Client: Which surface of the target does my nanobody cover? The target is a tail assembly chaperone from Xanthomonas.

Target sequence: MSIKRGQAPKKIAAPLKFAGVAEKFQLDVVFINRKPSEVDALIAEGKSVSEVILFLLDSWDTDYPLSVEGINELEDDHMGVCQGIIQGYYRARRVDLEKN

Starting nanobody: QVKLEESGGGSVQTGGSLRLTCAASGRVEFIGAMGWFRQAPGKEREFVSGIDFVDDEIGYADSVKGRFTISRDNAKNTVDLQMNSLKPEDTAIYYCAAALWVFSLDDESEYKYWGQGTQVTVSS

Consultant: It covers a mostly helical face, with a hydrophobic patch of I43, V49, V52 and I86 and a polar stretch that includes Q87, R91 and R94. Numbering is sequential along each chain, with no antibody scheme. All the structures and binding outcomes here come from computation, not measurement.

Client: What happens with E29Y/F30Y/D52W in the nanobody?

Consultant: That is predicted to be harmful. In CDR1, E29 lies against target V49 and Q83 and F30 sits in the hydrophobic patch, while D52 in CDR2 forms a salt bridge with target R94. The candidate has no reliable pose, and the three changes share the blame. The start remains the working design.

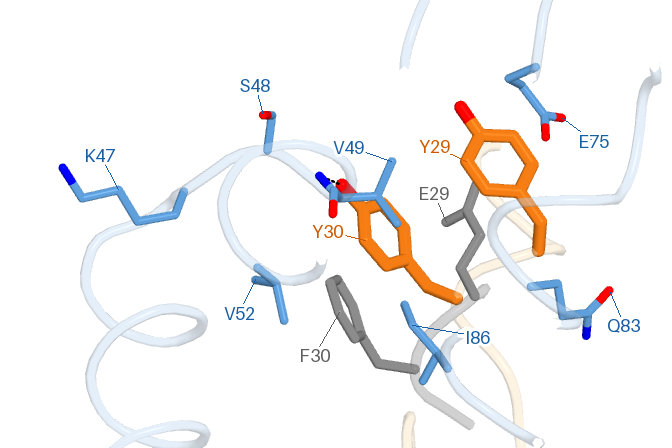
E29Y and F30Y near target V49, V52, Q83 and I86, with old side chains gray, new ones orange and target residues blue. Dashes in these pictures mark polar contacts in a single prediction; a bond that most other predictions lack is treated as absent in the text.

Client: And E29I/V54A/F103G?

Consultant: The modelled interaction gets stronger, and this becomes the working design. I29 keeps target V49 and Q83 and adds C82 and I86, a largely nonpolar spot that plausibly suits isoleucine better than glutamate. A54 in CDR2 gives up valine's contact with target Y90 but still touches R91 and holds their backbone hydrogen bond. Position 103 in CDR3 has no consistent contact either way. Binder F30 and I31 gain backbone hydrogen bonds to target Y90 and Q87, respectively, and binder L100 meets D40. No single change can take the credit.

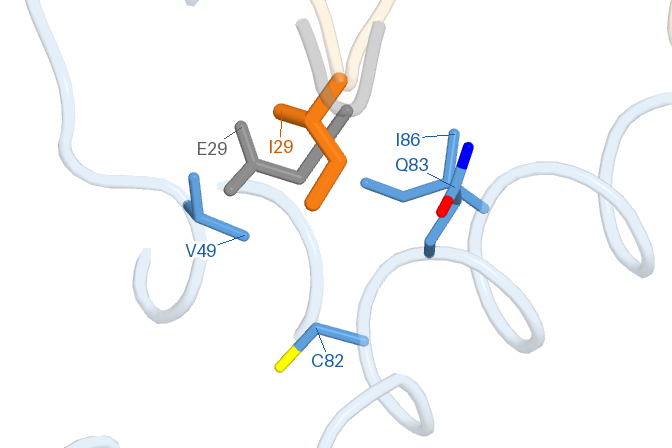
E29I with target V49, C82, Q83 and I86.

Client: What about F30Y alone?

Consultant: It comes out behind in the prediction. F30 nestles among target I43, V49, V52 and I86, and the tyrosine version cannot be placed with confidence. The added hydroxyl probably lacks room or a polar partner there.

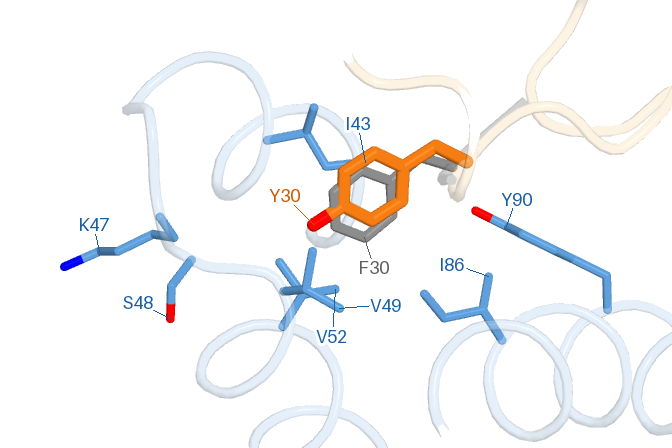
F30Y with target I43, V49, V52, I86 and Y90.

Client: How does L100R in CDR3 fare?

Consultant: It is predicted to be neutral. Leucine touches target D40 and I43; arginine keeps I43 and forms a salt bridge with D40. Binder K112 loses its contact with D40, which may offset the gain. The working design keeps leucine.

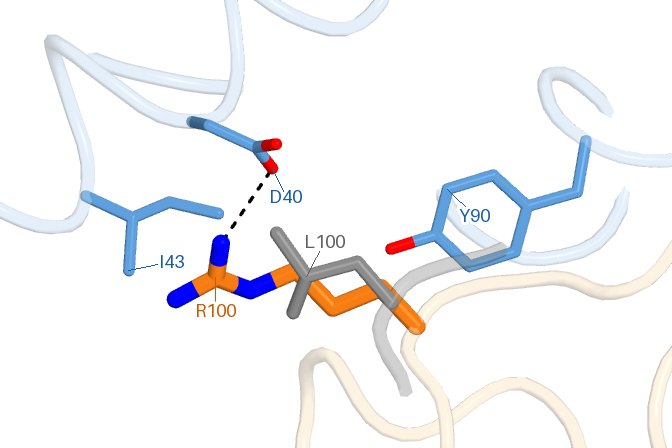
L100R with target D40, I43 and Y90.

Client: What does I29T do?

Consultant: The prediction hardly moves, so I29 stays. The smaller, more polar threonine retains target V49, C82 and Q83 but loses I86. Binder R27 and F53 pick up target G46 and Q87, while the F30 hydrogen bond to Y90 and the L100 and K112 contacts with D40 disappear. Position 29 seems to have some latitude.

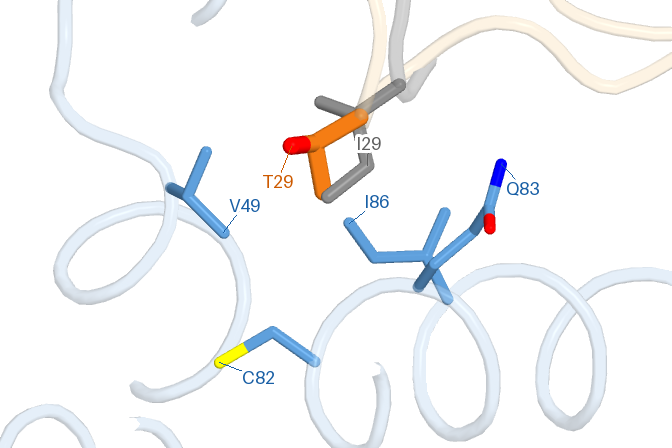
I29T with target V49, C82, Q83 and I86.

Client: And D55E in CDR2?

Consultant: It is predicted to be harmless, with no clear gain. The longer glutamate trades a salt bridge with target R94 for close contact with R91 and R94, and remains near the like-charged D96. Binder A54 gains a backbone hydrogen bond to target Q87, and L100 loses D40. These shifts apparently balance, and D55 stays.

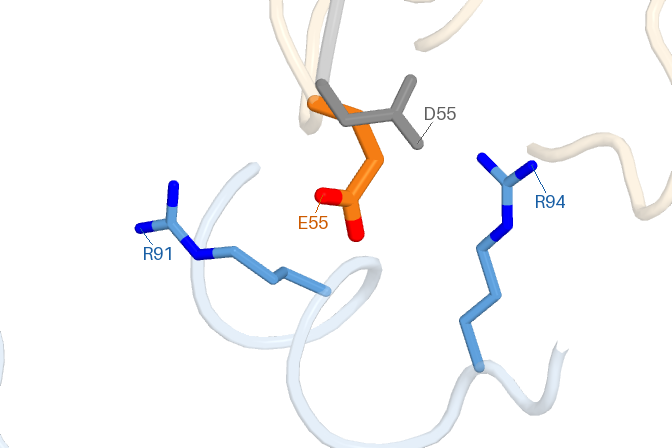
D55E with target R91 and R94.

Client: What is the outlook for A54L?

Consultant: The predicted effect is negative. Alanine rests against target R91 with a backbone hydrogen bond to it, whereas leucine yields no dependable pose. A longer side chain may keep the backbone from coming that close.

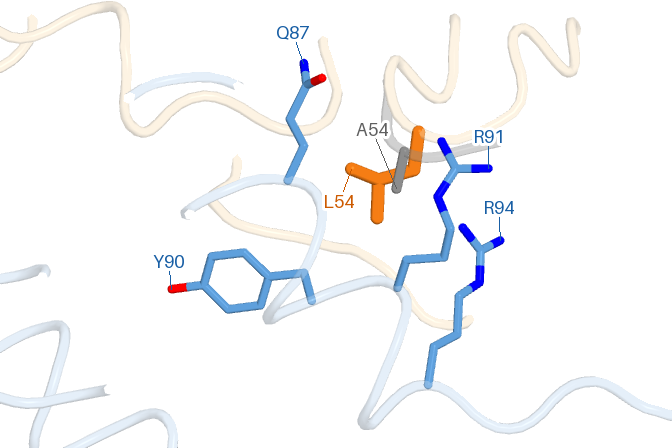
A54L with target Q87, Y90, R91 and R94.

Client: How about I31W in CDR1?

Consultant: It is predicted to be strongly deleterious. I31 uses its backbone to hydrogen bond with target Q87, and with tryptophan the complex has no convincing arrangement. The contacts do not explain so large a loss, though the bulky ring might distort the loop.

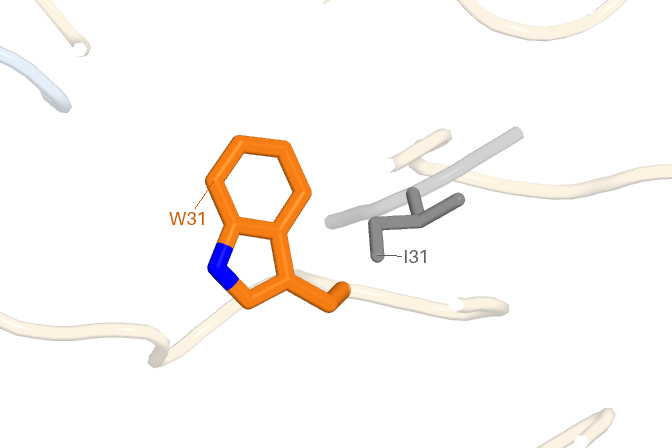
I31W, with no target residue close enough to be drawn.

Client: What does A54F give?

Consultant: The modelled interaction gets weaker. Alanine's close fit against target R91 gives way to an uncertain pose. Together with leucine, this suggests little room beside that helix.

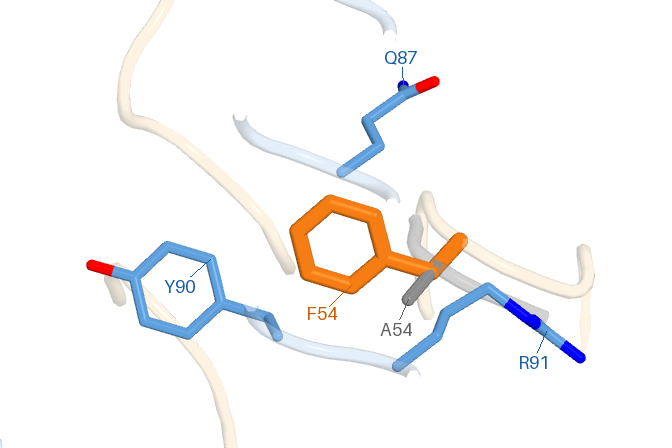
A54F with target Q87, Y90 and R91.

Client: And next door, F53P?

Consultant: That is predicted to be harmful. F53 only grazes target Q87, yet the proline candidate finds no reliable placement. Proline restricts the backbone and removes an amide hydrogen, so it may reshape CDR2.

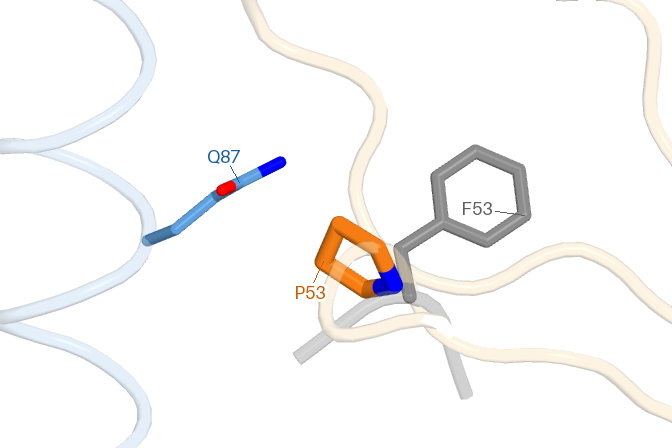
F53P with target Q87.

Client: What about R27L/E57D/L100Y?

Consultant: The combination comes out behind in the prediction. In the working design, R27 in CDR1 hydrogen bonds to the backbone of target K47, E57 in CDR2 forms a salt bridge with R94, and L100 touches D40 and I43. The changes remove a hydrogen bond donor, shorten an acid and add a ring. The resulting pose is unreliable, and their effects cannot be separated.

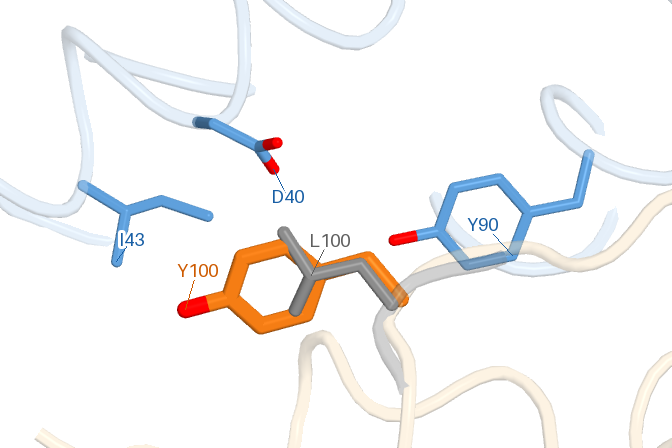
L100Y with target D40, I43 and Y90.

Client: How does D52H do?

Consultant: The modelled interaction gets much stronger, making this the working design. Aspartate's salt bridge with target R94 gives way to histidine lying against that arginine. Binder A54 gains contact and a backbone hydrogen bond with target Q87, and D55 meets R91, although L100 and K112 lose close packing with D40. With binder D55 and E57 already near R94, a third acid may be surplus, and the ring may seat the loop better.

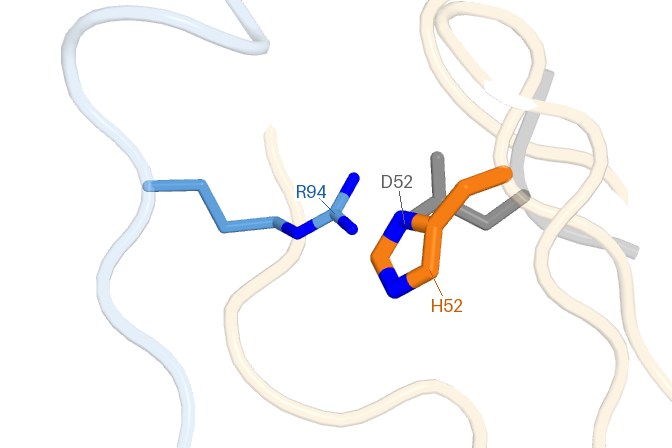
D52H with target R94.

Client: And F30V?

Consultant: The predicted effect is strongly negative. Phenylalanine spans target I43, V49, V52 and I86, while valine leaves the pose unresolved. Valine is hydrophobic too, but probably too short to fill the patch.

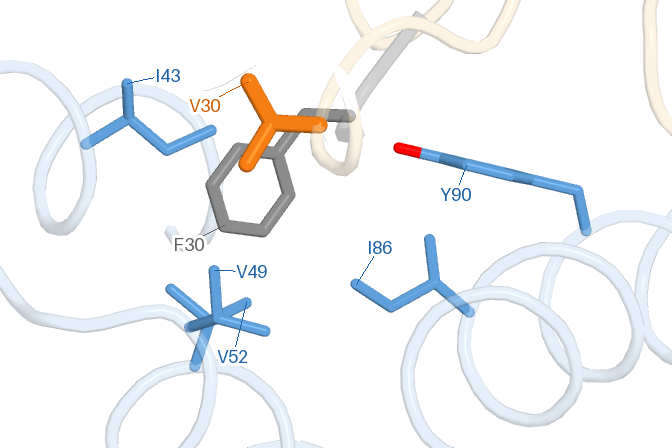
F30V with target I43, V49, V52, I86 and Y90.

Client: What happens with H52V?

Consultant: It is predicted to be deleterious, so histidine stays. Valine still touches target R94, but binder D55 loses its contact with R91. Removing the acid is apparently only part of the story, and histidine's flat, polar ring may matter in itself.

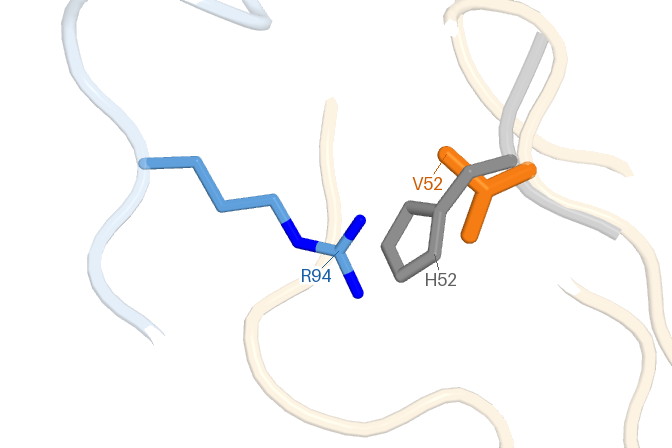
H52V with target R94.

Client: What about G32S in CDR1?

Consultant: It is predicted to be neutral. Glycine only brushes target Q87 and Y90, whereas serine makes fuller contact with Y90. Meanwhile binder K112 loses a salt bridge with target D40. A small side chain seems tolerated, but the working design keeps glycine.

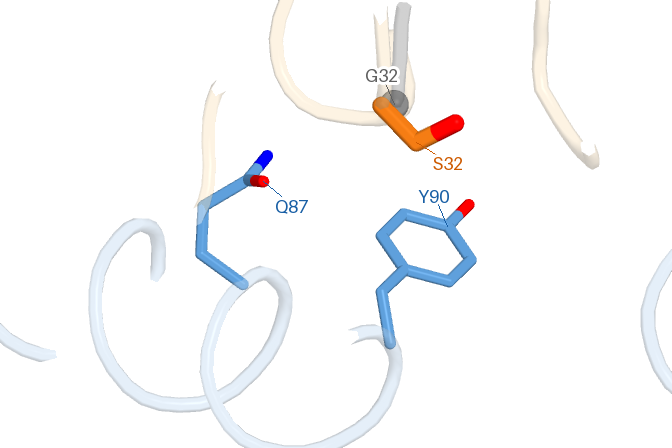
G32S with target Q87 and Y90.

Client: How does L100R fare in the current working design?

Consultant: Here it is predicted to be beneficial, and it is carried forward. Leucine now makes only glancing contact with target D40, I43 and Y90. Arginine forms a salt bridge with D40 and lies along I43 and Y90, and binder W101 gains contact with D40. The same change was neutral before D52H, so its value seems to depend on how the rest of the binder sits.

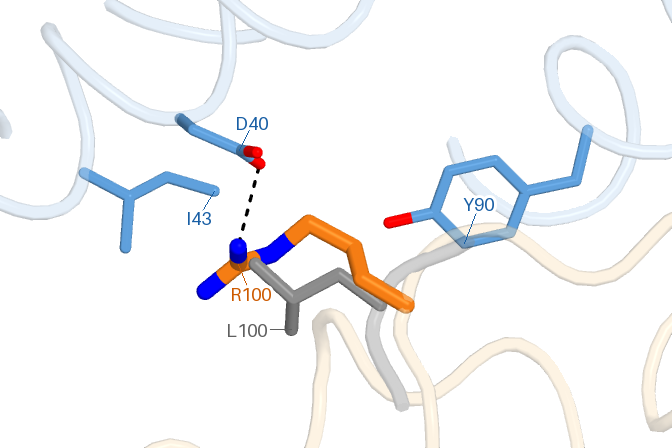
L100R with target D40, I43 and Y90.

Client: And F30D?

Consultant: It comes out far behind in the prediction. The ring's contacts with target I43, V49, V52 and I86 give way to a pose that cannot be trusted. A short, charged side chain would leave the patch unfilled and be costly to bury.

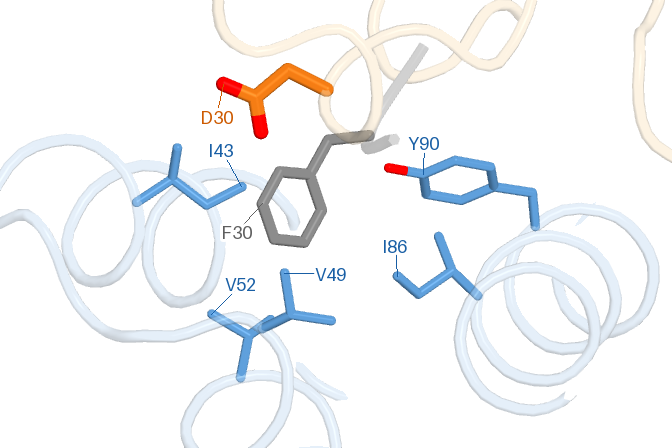
F30D laid onto the earlier design's pose, with target I43, V49, V52, I86 and Y90.

Client: Which design is best overall?

Consultant: The one carrying E29I/D52H/V54A/L100R/F103G. It is predicted to be far better than the start, with a confidently modelled interface.

Final sequence: QVKLEESGGGSVQTGGSLRLTCAASGRVIFIGAMGWFRQAPGKEREFVSGIHFADDEIGYADSVKGRFTISRDNAKNTVDLQMNSLKPEDTAIYYCAAARWVGSLDDESEYKYWGQGTQVTVSS

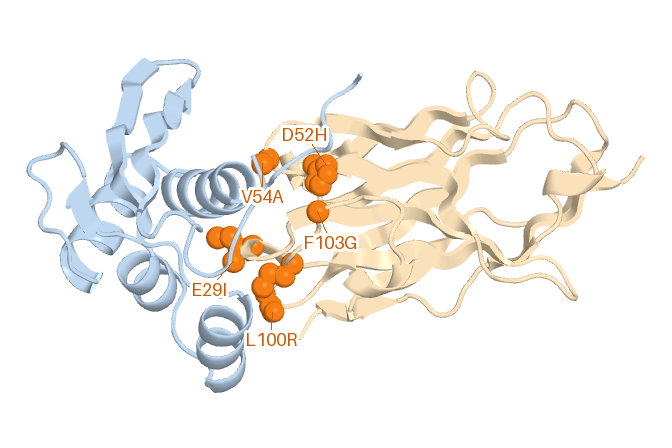
The final complex, with the target pale blue, the binder pale orange and side chains that differ from the start as orange spheres.

Client: So what does this target want from a binder?

Consultant: The predictions favor phenylalanine at binder position 30, filling the patch of target I43, V49, V52 and I86, with isoleucine or threonine beside it at 29. Binder R27 reaches the backbone of target K47, and the backbones of I31 and a small residue at 54 hydrogen bond to target Q87.

Around target R94, they favor histidine at 52, which in the final model both touches and hydrogen bonds to it. Binder D55 and E57 supply salt bridges to R94, and D55 also pairs with R91. At target D40, they favor arginine at 100 once H52 is present, alongside binder W101, which hydrogen bonds to D40 and covers P36, V39, Y89 and Y90.

They argue against tyrosine, valine or aspartate at binder position 30, tryptophan at 31, proline at 53 and bulky side chains at 54.